# Substitutions in a minibinder against LuxR

The target was the regulatory protein LuxR from Enterobacteriaceae, possibly a single domain of it.

Target sequence: MSCHFQCELYPQATIKMMGCTESKYCLWPDKNMYLKCGTQLLLMNTRYKLLHNGLIFVDFSRYNIRLFTNNKWIEYLAKTGLRLVLIADRLTQPLALYWKKRSKHIASVIYASDTENEIEKKIQLHFLGQRDRRVYLPTLSENEVRVFELLVEEKSVRQIADELSFPEKKVYATKLSLQNKMGGRGKLNIILS

Starting minibinder: GDDDDEAYLESRFRRAIRRVLRRAKRKGSSEREVRKEIRSVYFRNYYIYSYIMRRRLRRRRRR

Folding the sequences together gives this model.
Amino acid sequence: MSCHFQCELYPQATIKMMGCTESKYCLWPDKNMYLKCGTQLLLMNTRYKLLHNGLIFVDFSRYNIRLFTNNKWIEYLAKTGLRLVLIADRLTQPLALYWKKRSKHIASVIYASDTENEIEKKIQLHFLGQRDRRVYLPTLSENEVRVFELLVEEKSVRQIADELSFPEKKVYATKLSLQNKMGGRGKLNIILS
Amino acid sequence: GDDDDEAYLESRFRRAIRRVLRRAKRKGSSEREVRKEIRSVYFRNYYIYSYIMRRRLRRRRRR
Repeated sequence: MSCHFQCELYPQATIKMMGCTESKYCLWPDKNMYLKCGTQLLLMNTRYKLLHNGLIFVDFSRYNIRLFTNNKWIEYLAKTGLRLVLIADRLTQPLALYWKKRSKHIASVIYASDTENEIEKKIQLHFLGQRDRRVYLPTLSENEVRVFELLVEEKSVRQIADELSFPEKKVYATKLSLQNKMGGRGKLNIILS
Repeated sequence: GDDDDEAYLESRFRRAIRRVLRRAKRKGSSEREVRKEIRSVYFRNYYIYSYIMRRRLRRRRRR
């Protein structure tokens, strides 16, 4: 892992200048300066300091979705010992929920429309061991995530079918299901482009 | 061009933040309440930056 990649895990001097003397909070990837400003303001909230464990906010937007096709980002970020809060959008929500269900390192999935009280409640429920309530939101299946990863790698339906040992018809059906879950009004092609 | 996009984004966020600060002055809002509102401005609008950066990448690939 490069030094540059490690530097993305830890907030720059701005957080220290805002009175945060311990870098237990960061944004990953650290590329969207406006989201970074938002997370820094959130971190100044005294109630988050009471959690004590520290957090990594993950920019889980459609524009970063290619980073999240497999579990390597979780393995990488988990090395910090910090819990993850995914900041997802409507299109990425089904993939974010897939990972939330499968990793104890992910404290919560939050959205741009969440209020600070809603964000605090979601994070507190995780640390209290209480069940996160979102049983009715669409979530990707294992096969849909496997197909999505290979679509991101720009493999054809035939190549995906061969790699997963699926009939091509099953790959088409899985791709359609994935598209329906992640499309909202948008299309899977917008995400992949 | 790219400098125009950055100026647009800066202007958009500066206007939204100025509106929050004017409201806060009228209401006598605490520093904590102001931080919550400015945080909301950033969270509601950060996608515009990501959209513009994605569009820049598409333009570079066409050229």

Nothing was tested at the bench, so all structures and effects on binding are computed predictions.

Design 1. Glu10Ile/Ser50Val/Arg54Ser altered both binder helices. Glu10 had grazed target Tyr34, Ser50 had hydrogen-bonded to target Asn32 and touched Tyr63, and Arg54 had lain against target Tyr63 while bonding to the Ser193 backbone. The result was a far poorer predicted binder, and the starting sequence remained the working design. The complex could not be modelled with confidence. Lost hydrogen bonds may have contributed, but no single substitution could be blamed.

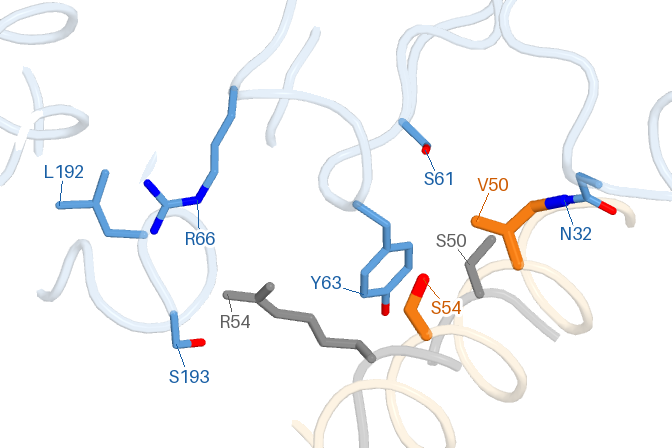
Arg54Ser and Ser50Val near target Asn32, Tyr63 and Ser193, with old side chains gray, new ones orange and target residues blue. The close-ups each come from a single predicted structure, whose polar contacts are dashed; the description keeps to bonds found in a majority of the models.

Design 2. Arg54His replaced only the second-helix arginine that met target Tyr63 and Ser193. It was predicted to bind better and became the working design. Histidine kept the Tyr63 contact and added target Ile191. A compact, mostly neutral ring probably suited these aromatic and aliphatic neighbours better than a long, charged chain.

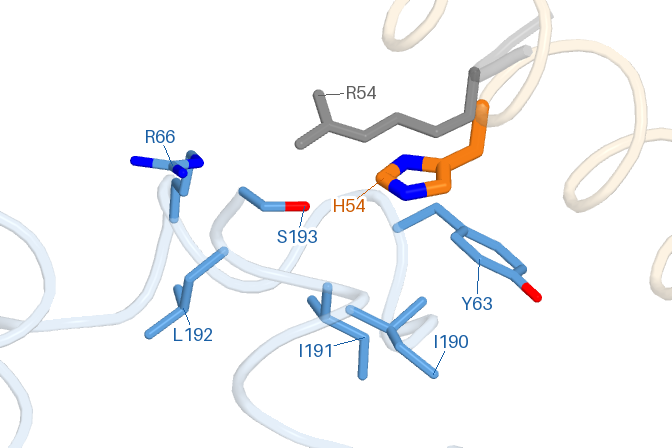
Arg54His among target Tyr63, Ile190, Ile191 and Ser193.

Design 3. Lys36Arg exchanged a second-helix lysine that rested against target Glu116. The substitution was expected to hurt badly and was dropped. Arg36 formed a salt bridge with Glu116, but the binder shifted and its Arg39 lost the bridge to the same glutamate. The arginines may have competed for one partner, though that hardly explained the size of the loss.

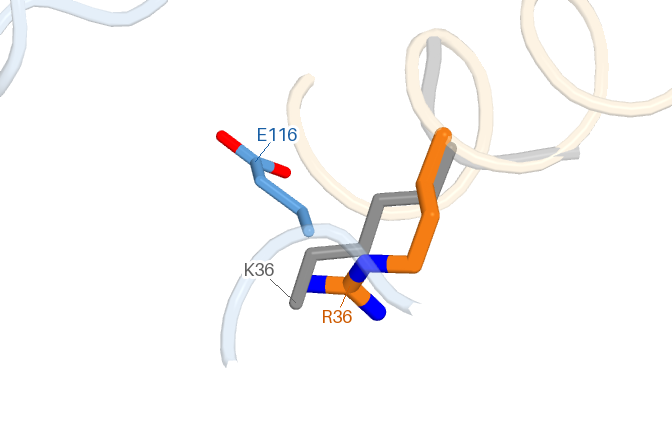
Lys36Arg beside target Glu116, with the old binder overlaid on the new pose.

Design 4. Phe13His swapped the first-helix ring that leaned on target Tyr34. Predicted binding was essentially unchanged, and the working design stood. Histidine made the same contact, suggesting that a more polar ring could do this job.

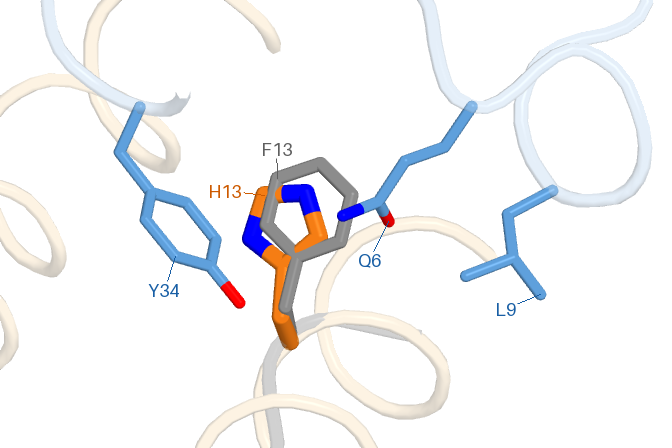
Phe13His near target Gln6, Leu9 and Tyr34, with the old binder overlaid on the new pose.

Design 5. Arg39Thr shortened a second-helix side chain that lay across target Gly38, Leu41 and Leu42 and formed a salt bridge with Glu116. This design was predicted to bind worse and was set aside. Threonine touched both leucines and hydrogen-bonded to target Asn45 and Glu116, but the binder moved, pulling its Arg35 and Ile38 off Leu41. Gains farther along the helix apparently could not make up for arginine's reach and charge.

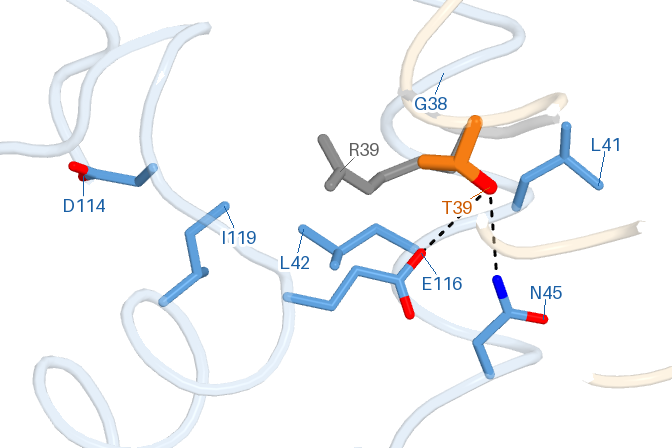
Arg39Thr with target Gly38, Leu41, Leu42, Asn45 and Glu116.

Design 6. Glu33Lys/Arg35Leu/Lys36Arg changed the beginning of the second helix. Glu33 had no lasting target contact, Arg35 had covered target Leu41 and Met44 and bonded to Asn45, and Lys36 had touched target Glu116. A much poorer predicted binder resulted, and it was discarded. In the shifted pose, none of the new residues held onto the target. Lys36Arg had already been costly alone, so the others' share was unclear.

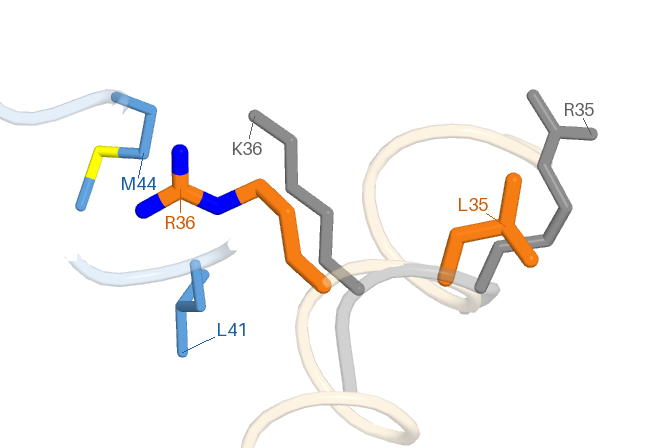
Arg35Leu and Lys36Arg with target Leu41 and Met44, the old binder overlaid on the new pose.

Design 7. Arg35Thr/Lys36Ala/Arg39Leu replaced three basic residues that together had engaged the target's Gly38 to Asn45 stretch and Glu116. The combination was predicted to bind far worse and was not kept. Thr35 lost steady contact, Ala36 only brushed target Asn45, and Leu39 retained just Leu41. The binder shifted, and its Phe43 left target Thr39. Shorter, uncharged side chains probably could not span this surface or pair with the glutamate.

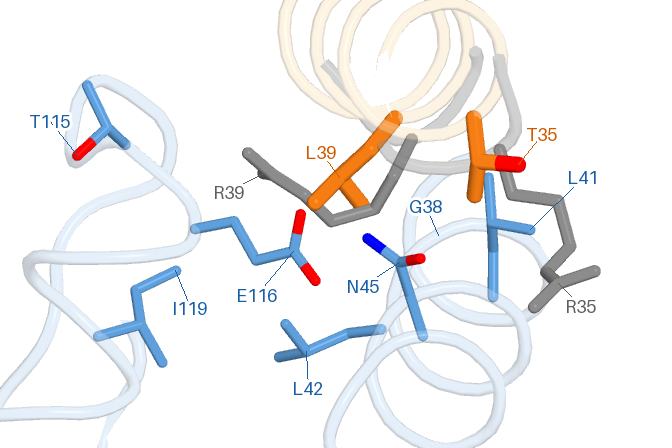
Arg39Leu and Arg35Thr near target Leu41, Leu42, Asn45 and Glu116.

Design 8. Lys36Glu/Arg39Thr/Tyr47Leu replaced both binder partners of target Glu116, plus a tyrosine that skimmed target Arg62 and Tyr63. These substitutions were together expected to hurt, and were dropped. Thr39 again bonded to target Asn45 and Glu116, and Leu47 reached target Ala112, but Glu36 put a negative charge beside Glu116. As the pose moved, binder Tyr46 and Ser50 lost their hydrogen bonds to target Asn32. Repulsion was plausible, although Arg39Thr had been unfavorable by itself.

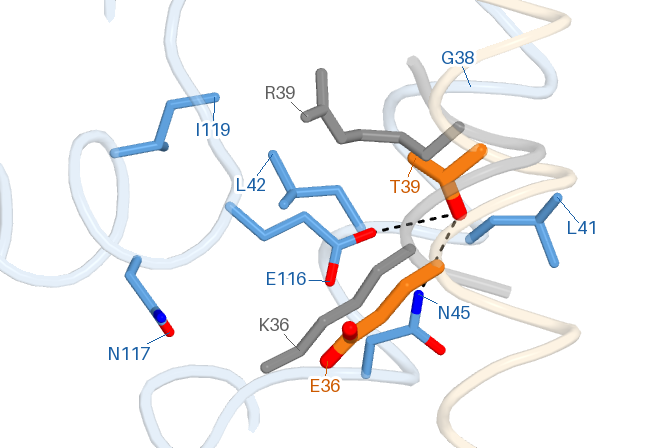
Arg39Thr and Lys36Glu near target Leu41, Asn45 and Glu116.

Design 9. Arg35Leu, now alone, replaced the arginine that touched target Leu41 and Met44 and hydrogen-bonded to Asn45. It gave a poorer predicted binder and was not carried forward. Leucine kept only Met44. The site seemed to need both parts of arginine: a long hydrocarbon stem for the nonpolar residues and a polar tip for the asparagine.

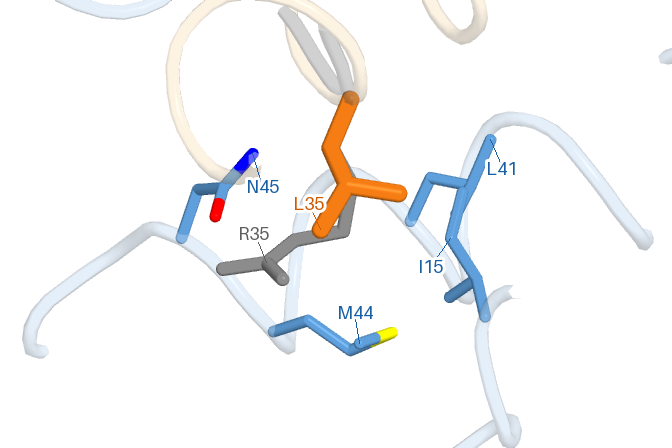
Arg35Leu near target Leu41, Met44 and Asn45, with the old binder overlaid on the new pose.

Design 10. Tyr49Glu put an acid in place of a second-helix ring lying against target Asn32 and Tyr34. The design was predicted to bind much worse and was rejected. Glutamate reached the same two residues, but binder Leu9 and Tyr46 both lost contact with Tyr34. The tyrosine likely supported a cluster of rings and nonpolar side chains that a carboxylate disrupted.

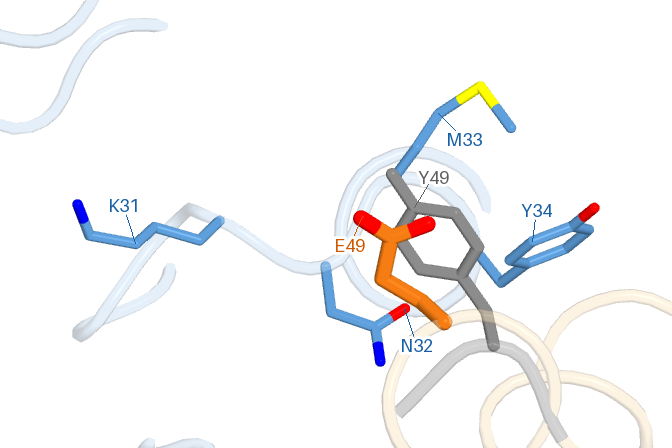
Tyr49Glu beside target Asn32 and Tyr34.

Design 11. Arg32Gln changed a residue early in the second helix that hydrogen-bonded to the backbone of target Asn45, while sitting near the like-charged target Arg47. It was expected to hurt severely, so Arg32 stayed. Glutamine made no consistent target contact. It was probably too short to anchor this end of the helix, which outweighed any relief from repulsion.

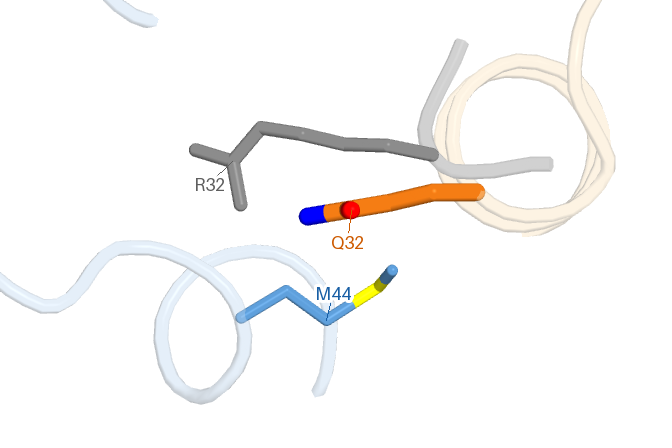
Arg32Gln and target Met44, with the old binder overlaid on the new pose.

Design 12. Tyr51Gln removed a second-helix ring that contacted target Tyr63. It was predicted to bind about as well as the working design, which was retained. Glutamine only grazed target Arg62, and binder Ser50 lost its bond to target Asn32. New contacts from binder Tyr46, Met53 and His54, to target Ile87, Tyr63 and Arg62 respectively, may have offset this.

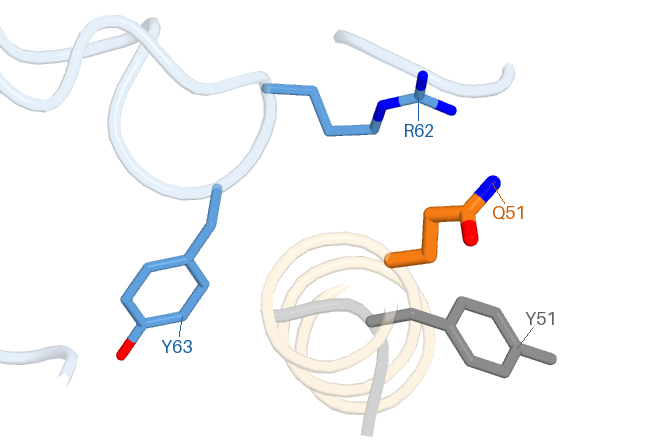
Tyr51Gln near target Arg62 and Tyr63.

Design 13. Phe13His/Lys36Arg/Asn45Ser altered two binder residues that touched target Tyr34, along with the lysine against target Glu116. This was a better predicted binder, and all three substitutions entered the working design. His13 and Ser45 kept the Tyr34 contact, and Arg36 took over the Glu116 salt bridge from binder Arg39. In the shifted pose, binder Tyr46 lay against target Ile87 and hydrogen-bonded to its backbone. Alone, Phe13His had been neutral and Lys36Arg strongly unfavorable. The smaller Ser45 may have let the helix settle differently, but it was never tried separately.

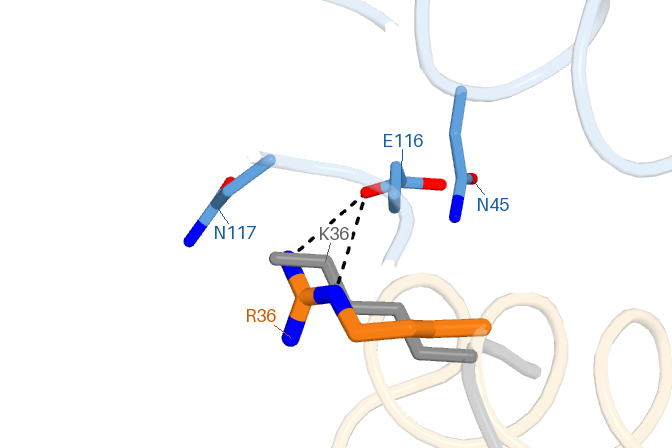
Lys36Arg near target Asn45, Glu116 and Asn117.

Design 14. His13Asn/Arg39Ile/His54Gly touched three separate patches. His13 had met target Tyr34, while Arg39 had covered target Gly38, Leu41 and Leu42 and bonded to the Asp114 backbone. His54 had nestled among target Arg62, Tyr63, Ile190 and Ile191, bonding to the Ile190 backbone. The design was predicted to bind far worse and was abandoned. Asn13 still reached Tyr34, but Ile39 kept only the leucines and Gly54 scarcely met the target. The lost packing and hydrogen bonds, perhaps with glycine weakening the helix, were likely causes that could not be separated.

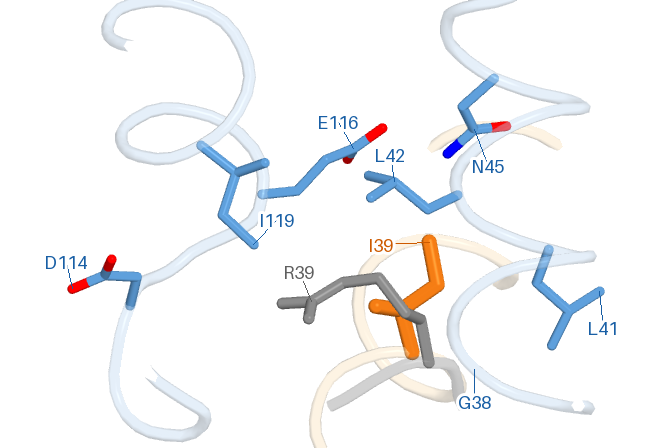
Arg39Ile with target Gly38, Leu41, Leu42 and Asp114.

Design 15. Glu10Gln neutralized a first-helix residue in glancing contact with target Phe5 and Tyr34. It was expected neither to help nor to hurt appreciably, and was not adopted. Glutamine still brushed Tyr34, and distant binder Arg58 gained contact with target Ile190. The charge at this peripheral position seemed to matter little.

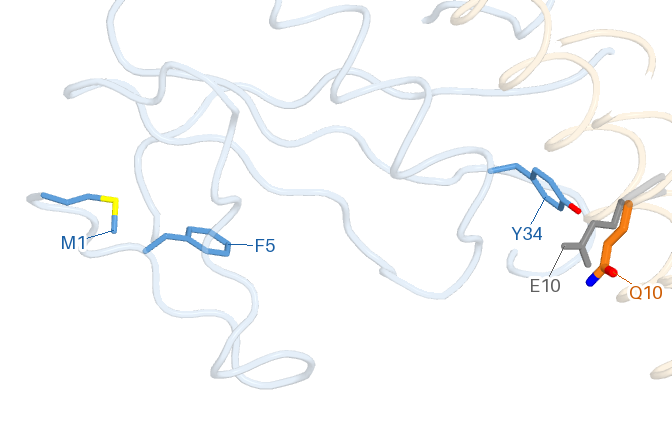
Glu10Gln near target Phe5 and Tyr34.

Design 16. Leu9Val/Glu10Lys/Arg36Leu changed two first-helix residues bordering target Tyr34 and the arginine paired with target Glu116. The outcome was a poorer predicted binder, leaving the working design in place. Val9 and Lys10 stayed by Tyr34, Leu36 rested on Glu116, and binder Arg39 regained the salt bridge. However, binder Arg32 let go of target Asn45. Losing that anchor may have been the cost, though which substitution caused it was unclear.

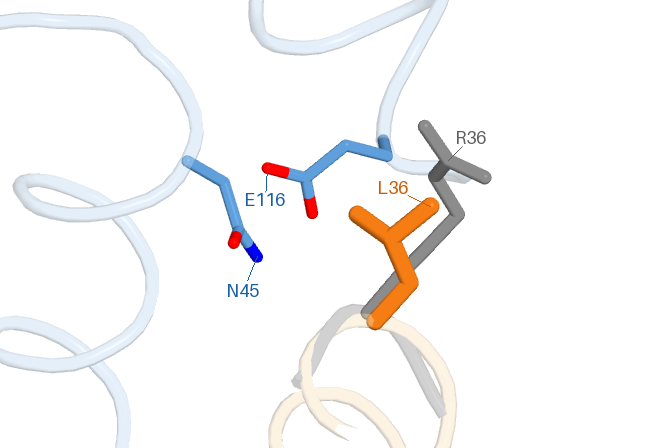
Arg36Leu near target Asn45 and Glu116.

The best overall was design 13, which carried Phe13His/Lys36Arg/Asn45Ser/Arg54His. It was predicted to bind far better than the starting sequence, with a confidently modelled interface.

Final minibinder: GDDDDEAYLESRHRRAIRRVLRRAKRKGSSEREVRREIRSVYFRSYYIYSYIMHRRLRRRRRR

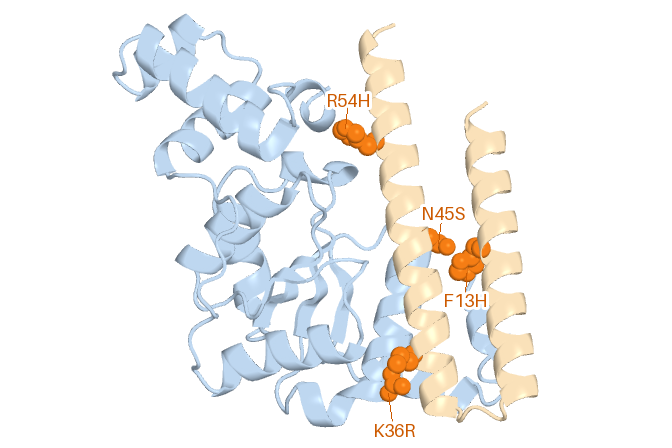
The final complex, with the target pale blue, the binder pale orange and side chains that differ from the start as orange spheres.

Against this target, the predictions favored a long helix with arginines at binder positions 32, 35 and 39, whose stems and polar tips served target Leu41, Leu42, Met44, Asn45 and the Asp114 backbone. A positive partner for target Glu116 was also favored, though arginine at binder position 36 helped only in combination.

Aromatic residues carried the middle of the modelled interface. Binder Tyr42, Phe43 and Tyr46, never varied, covered the target helix around Tyr34 to Gly38, and Tyr49 was strongly preferred to glutamate beside target Asn32 and Tyr34. Farther along, histidine at binder position 54 suited the patch around target Tyr63 and Ile191. Binder positions 10, 13 and 51 tolerated the polar replacements tried singly.

The predictions argued against shortening the three anchoring arginines, putting an acid at binder position 49 or probably 36, and accepting a new local contact that loosened the neighbouring ones.